# Substitutions in a nanobody designed against an AsmA-like C-terminal domain

The target was an AsmA-like C-terminal domain-containing protein from Bacteroidales.

Target sequence: MEIKYKLQSIAETEFKINYDLDYSGLNRDKLQIQVGHEIKPVMDSDKIVIKAKVTILYEDGWIILATNTILMTFGLSPIKDVITVKGDGTFIAKNHLIIDTFLGAAIGALRGVFMKNLKGSPLENCYIPLIPLESVRPKGK

Starting nanobody, numbered sequentially like the target: QVQLVESGGGLVQAGGSLRLSCAASGSNISDYTNGWYRQAPGKQRELVAAINPLGKIKYADSVKGRFTLSRDNAKNTVYLQMNSLKPEDTAVYYCNVRNLREYWGQGTQVTVSS

A model of the two together, with the target as the first chain:
Amino acid sequence: MEIKYKLQSIAETEFKINYDLDYSGLNRDKLQIQVGHEIKPVMDSDKIVIKAKVTILYEDGWIILATNTILMTFGLSPIKDVITVKGDGTFIAKNHLIIDTFLGAAIGALRGVFMKNLKGSPLENCYIPLIPLESVRPKGK
Amino acid sequence: QVQLVESGGGLVQAGGSLRLSCAASGSNISDYTNGWYRQAPGKQRELVAAINPLGKIKYADSVKGRFTLSRDNAKNTVYLQMNSLKPEDTAVYYCNVRNLREYWGQGTQVTVSS
Repeated sequence: MEIKYKLQSIAETEFKINYDLDYSGLNRDKLQIQVGHEIKPVMDSDKIVIKAKVTILYEDGWIILATNTILMTFGLSPIKDVITVKGDGTFIAKNHLIIDTFLGAAIGALRGVFMKNLKGSPLENCYIPLIPLESVRPKGK
Repeated sequence: QVQLVESGGGLVQAGGSLRLSCAASGSNISDYTNGWYRQAPGKQRELVAAINPLGKIKYADSVKGRFTLSRDNAKNTVYLQMNSLKPEDTAVYYCNVRNLREYWGQGTQVTVSS
């Protein structure tokens, strides 16, 4: 009946920079910063795991300059009142507000981690841009 | 650490078809460039097909229209559908995943008889 949630953990699982490139000729206007996420409900444990990943791409996606991934785990009780998992393994959120909150927290955390990791590198000052939540929200059918 | 397991090679008559599979573990391949290279005896390894994180695909000119690269993110697997095979397609085919490191499969032999 009452929905309760909490942040349980944040873990950085990957950070890498391409050091084999000569950055002195880099055209920063041609960088593409791609942000992606995966949302995995764990129905048996009342948890949602969000994987958030940023990649800096160059040369129309054929060169990866940097990548950074975090996992955030949220407790969400009772999860069945928020999430319905379909037979194909995908899910539908009954209320987008809670999922938007978790996703916004994950992207924000990644933005901070990424900024810190890039400090002092050739890619310093490459930031994850502000992203409208509706553009990254999982969509029902 | 990424591990790649290739399958689907073999002997086939010219004009035939084969489907190569490369199952990956240890990393989500959709976040990286992945694809297939091949090496015929006495030749250098050459790109056959690759897909990048933006979903863009490129093919070697010699295989365009005959080969189709696809990626199944749920199975973490890359496929190469090879149709209208020619004797010159005979080679060892290697799965490749490229991030800031390169990872290679062991290779699978494709032999196309005339």

All structures and binding effects described here were computed rather than measured.

## N52D

The first candidate, N52D in CDR2, was predicted to weaken binding greatly. Binder N52 had hydrogen-bonded to the backbone of target loop residues D60 and G61 and rested against G61 and W62. With aspartate, no reliable binding arrangement emerged. Aspartate lacks the amide's hydrogen-bond donor and brings a negative charge near target D60, either of which could explain the loss.

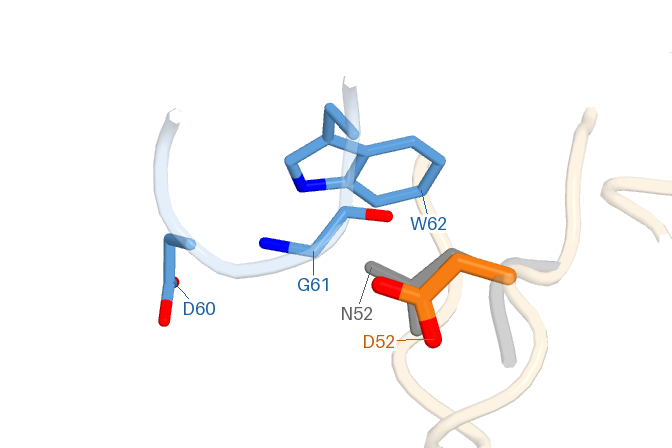
N52D, overlaid on the earlier pose, is shown by target D60, G61 and W62, with the old side chain gray, the new one orange and the target blue. Only one of the repeated predictions is pictured each time, with dashes for its possible hydrogen bonds; the text goes by what most predictions agree on, which may be fewer bonds.

## L54F

Predicted binding was reduced by L54F in CDR2. The leucine had lain against target L57 and G61, whereas the phenylalanine candidate could not be placed with confidence. A rigid aromatic ring may have been too bulky there.

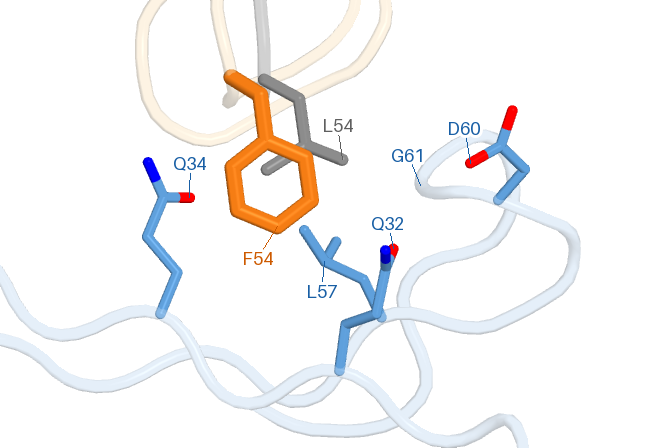
L54F is shown with target Q32, Q34, L57, D60 and G61.

## A50F, N52S and L54S

Together, A50F, N52S and L54S were predicted to be severely damaging, and the complex became uncertain. In the incumbent, the best design so far, these CDR2 residues touched target W62, the D60–W62 stretch, and L57 and G61, respectively. Phenylalanine may have crowded W62, and the serines may have been too short to keep the old contacts, but the effects could not be separated.

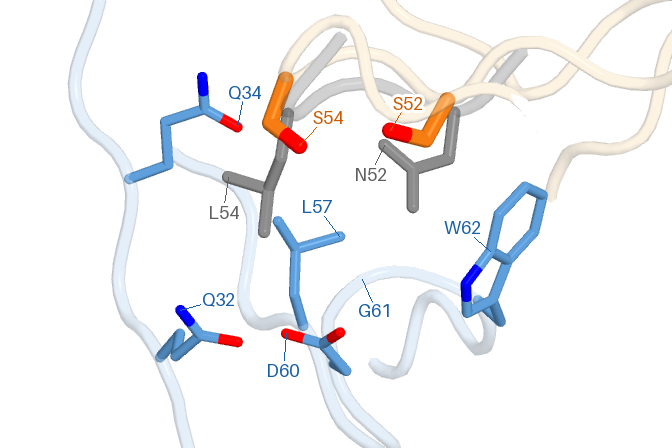
N52S and L54S, overlaid on the earlier pose, are shown with target Q32, Q34, L57 and D60–W62.

## P53L

P53L in CDR2 was predicted to strengthen binding, and this candidate became the incumbent. Proline had contacted target L57 and I64. Leucine kept both and also reached target T55, suggesting that a longer aliphatic side chain covered this largely nonpolar patch more fully.

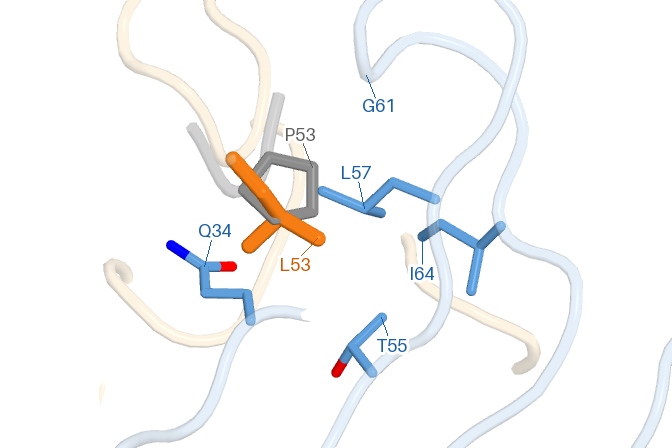
P53L is shown with target Q34, T55, L57, G61 and I64.

## I51V, N52L and L53P

Predicted binding was weaker with I51V, N52L and the reversion L53P. Binder residue 51 lost its faint contact with target W62. L52 still lay against target G61 and W62 but could not hydrogen-bond to the D60 backbone, and P53 met target W62, I63 and I64 instead of T55, L57 and I64.

The nanobody shifted, forming new contacts, including a salt bridge from its R98 to target E59, while losing others. Giving up the earlier leucine gain and the asparagine's hydrogen bond probably outweighed these additions.

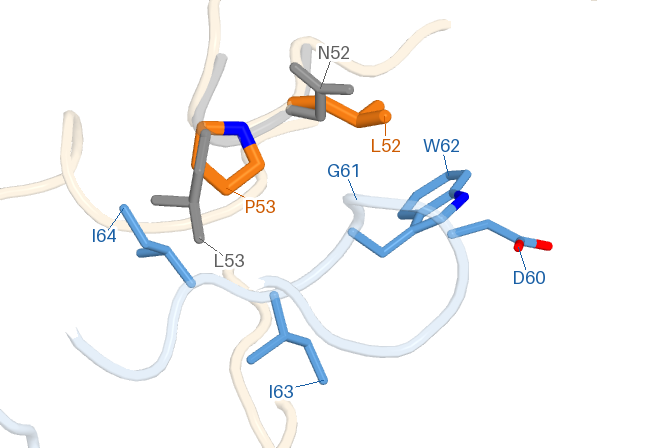
L53P and N52L are shown with target D60–I64, the old binder overlaid on the new pose.

## N52Q

N52Q was predicted to diminish binding sharply, leaving no dependable model of the complex. Glutamine retains the amide but adds a methylene group. The hydrogen bond to the target D60 backbone therefore seemed to need the right reach as well as the right chemistry.

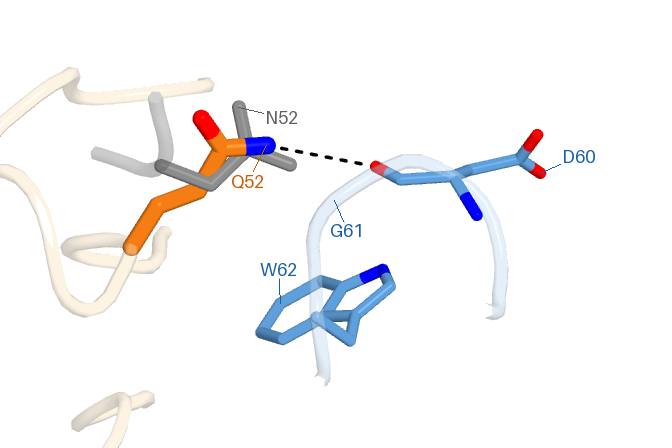
N52Q is shown with target D60, G61 and W62.

## N28S, K56E and N99D

Combining N28S, K56E and N99D, one in each CDR, made predicted binding much weaker and its geometry unclear. Binder N28 had hydrogen-bonded to target E38, K56 had formed a salt bridge with target D60, and N99 had grazed target E14, K53 and I64. Turning attraction to D60 into repulsion was a plausible cause, although K56E was never tested alone.

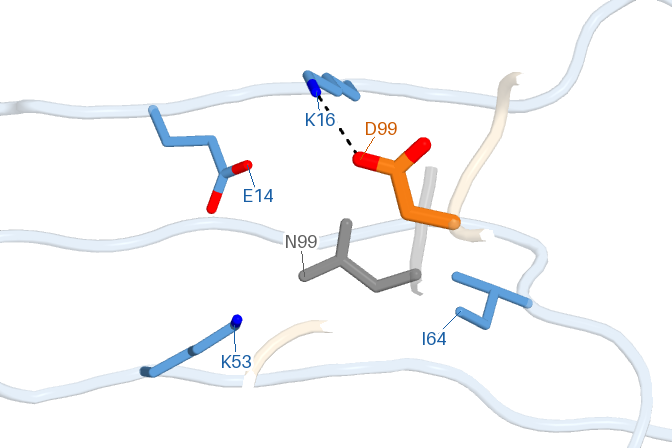
N99D is shown with target E14, K16, K53 and I64.

## L100F

Predicted binding was improved by L100F in CDR3, which was carried forward. Leucine had contacted target K16, I17, N18, I64 and A66, and phenylalanine extended this to L65 and T67. Its broad ring probably covered these strands better.

Elsewhere, binder L53 gained a backbone-to-backbone hydrogen bond with target G61, and binder R101 no longer sat near the like charge of target K16. Binder N28 lost its hydrogen bond to target E38, and binder D31 lost its packing against target K53.

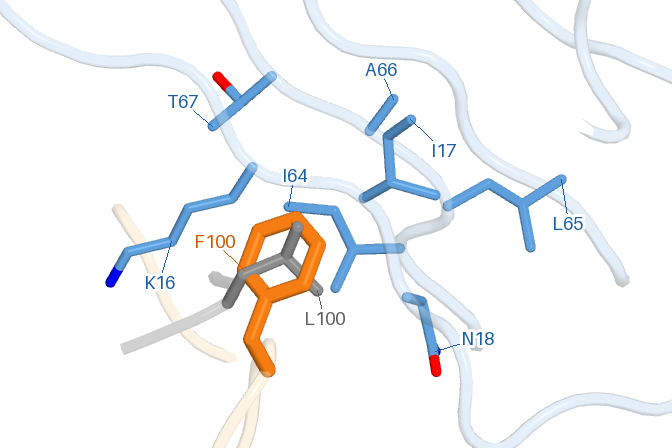
L100F is shown with target K16–N18 and I64–T67.

## G55V

G55V in CDR2 was predicted to be tolerated, with binding essentially unchanged, so the incumbent stood. Neither glycine nor valine touched the target consistently, though neighboring binder L54 gained contact with target D60.

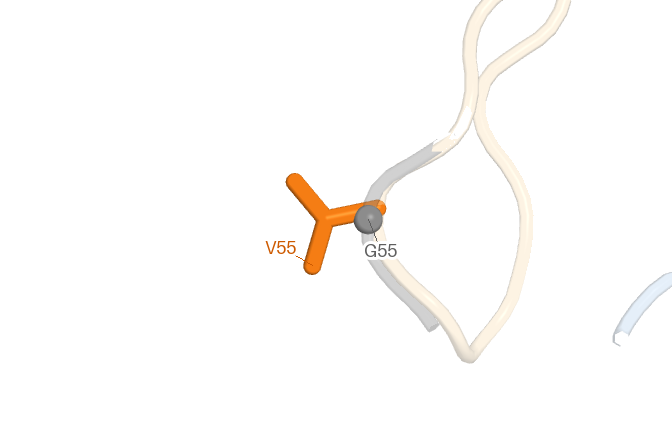
G55V is shown with no target residue close enough to draw.

## F100N

With F100N, predicted binding was greatly reduced. Where the ring had covered target K16–N18 and I64–T67, asparagine only brushed K16, I17, N18 and I64. A small polar group apparently could not replace the broad hydrophobic contact.

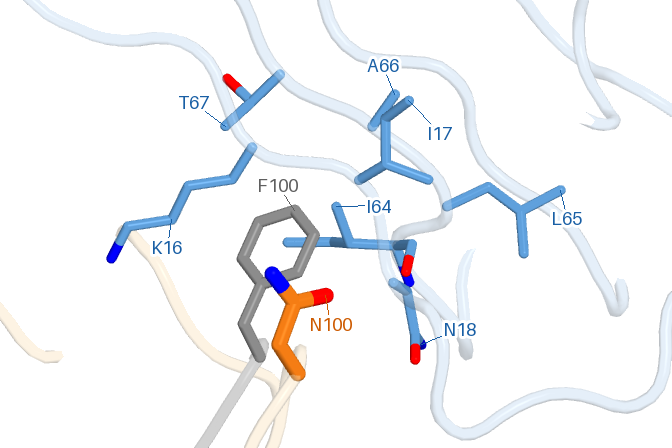
F100N is shown with target K16–N18 and I64–T67.

## F100E

F100E was also predicted to be highly damaging, and gave no convincing complex. Glutamate might in principle have paired with target K16, but covering a charged group is costly, and this site appeared to favor nonpolar surface.

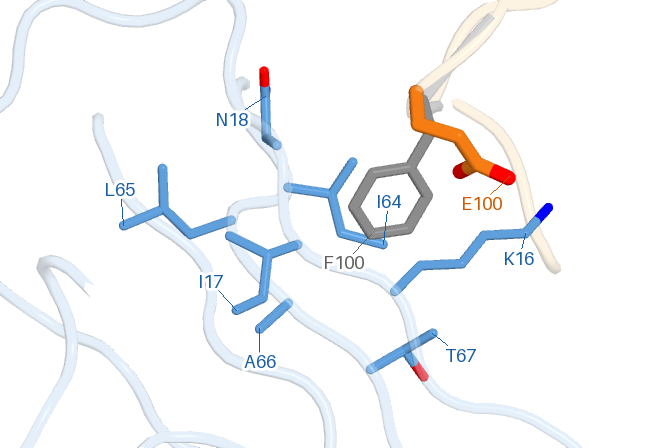
F100E, overlaid on the earlier pose, is shown with target K16–N18 and I64–T67.

## D31P

In CDR1, D31P was predicted to weaken binding. Aspartate had formed a salt bridge with target K53, whereas proline made no lasting contact. Binder N52 gained a hydrogen bond to the target G61 backbone, but binder L53 lost its own, and binder L53 and N99 both lost their packing on target I64. The cost may thus have combined a missing charge pair with disturbed loops.

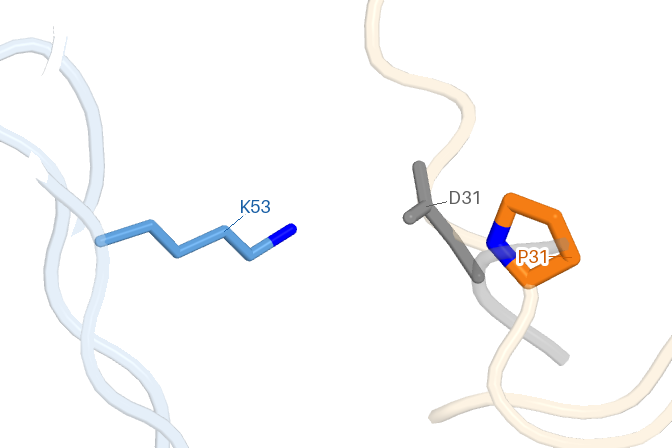
D31P is shown with target K53.

## N52H

Predicted binding was far weaker with N52H, and no trustworthy arrangement was found. Histidine can donate a hydrogen bond, but its ring presumably could not reproduce the asparagine's fit against target D60, G61 and W62.

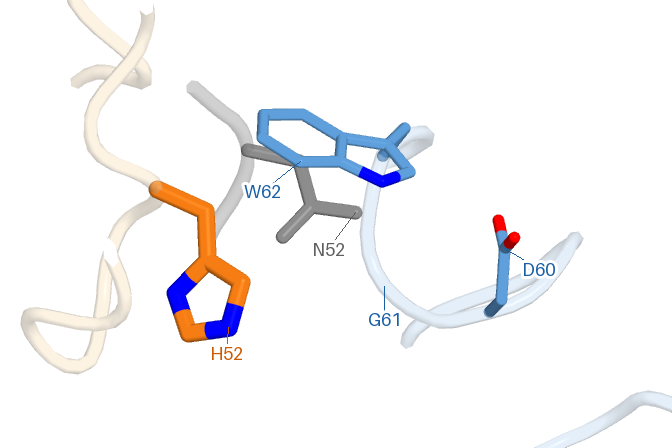
N52H is shown with target D60, G61 and W62.

## T33V, L54N and G55V

The combination of T33V, L54N and G55V was predicted to be advantageous and became the incumbent. V33 in CDR1 lay against target W62, as threonine had, and V55 stayed clear of the target. Binder residue 54 traded packing on target Q34, L57 and G61 for hydrogen bonds to Q32, Q34 and the D60 backbone. Binder R98 also gained a hydrogen bond to the target W62 backbone.

A compact amide may have suited the polar surroundings of position 54 better than leucine or phenylalanine. However, only G55V had been tested alone, to little effect, so no single substitution could be credited.

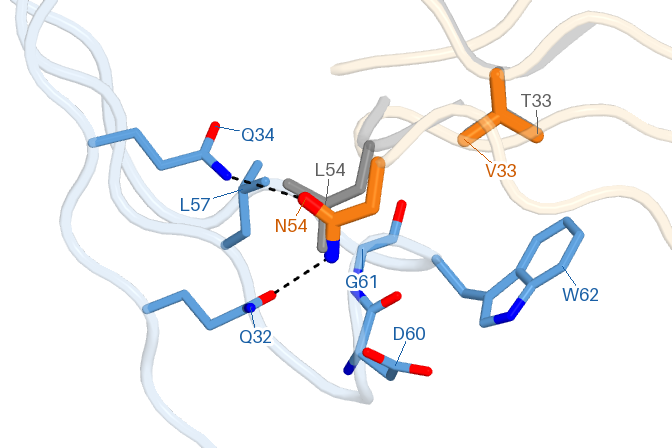
L54N and T33V are shown with target Q32, Q34, L57 and D60–W62.

## K56R, K58R and R98Q

K56R, K58R and R98Q were jointly predicted to diminish binding, and the incumbent was retained. In CDR2, R56 kept the salt bridge to target D60 but not the lysine's packing, while R58 still contacted target W62. In CDR3, Q98 lost the hydrogen bond to the W62 backbone and only skimmed target I64. Either loss could have contributed.

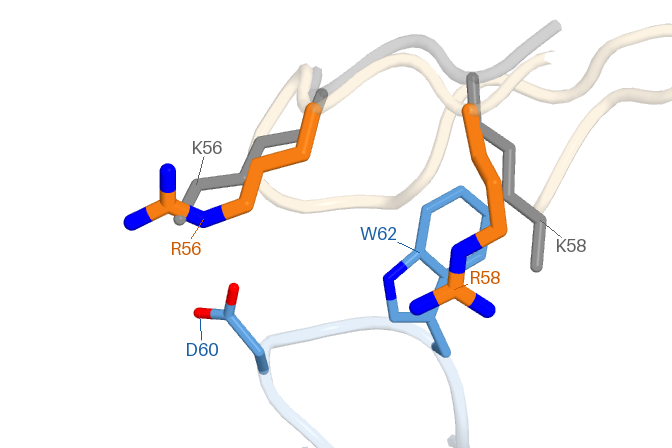
K56R and K58R are shown with target D60 and W62.

## The resulting design

The best design carried T33V, P53L, L54N, G55V and L100F. Its predicted binding was much stronger than that of the starting nanobody, although the modelled interface was only moderately confident.

Final sequence: QVQLVESGGGLVQAGGSLRLSCAASGSNISDYVNGWYRQAPGKQRELVAAINLNVKIKYADSVKGRFTLSRDNAKNTVYLQMNSLKPEDTAVYYCNVRNFREYWGQGTQVTVSS

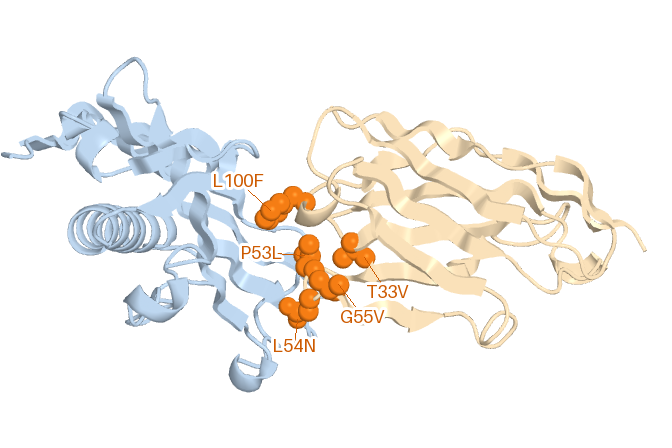
The final complex is shown with the target pale blue, the binder pale orange and the side chains that differ from the start as orange spheres.

## What the predictions favored

The predictions favored large hydrophobic side chains at two binder positions: phenylalanine at 100, across target K16–N18 and I64–T67, and leucine at 53, against target L57 and I64. Binder V33, A50 and K58 surrounded target W62.

Around the target's D60–G61 loop, they favored precisely placed polar groups, above all binder N52, for which every replacement fared worse, alone or in combination. Binder N54 and R98 added hydrogen bonds, while binder D31 and K56 paired with target K53 and D60. The support for N54, K56 and R98 came only from combined substitutions.

The changes to avoid were replacing binder N52, placing a polar or acidic residue at 100, phenylalanine at 54 or proline at 31, and probably adding negative charge beside target D60.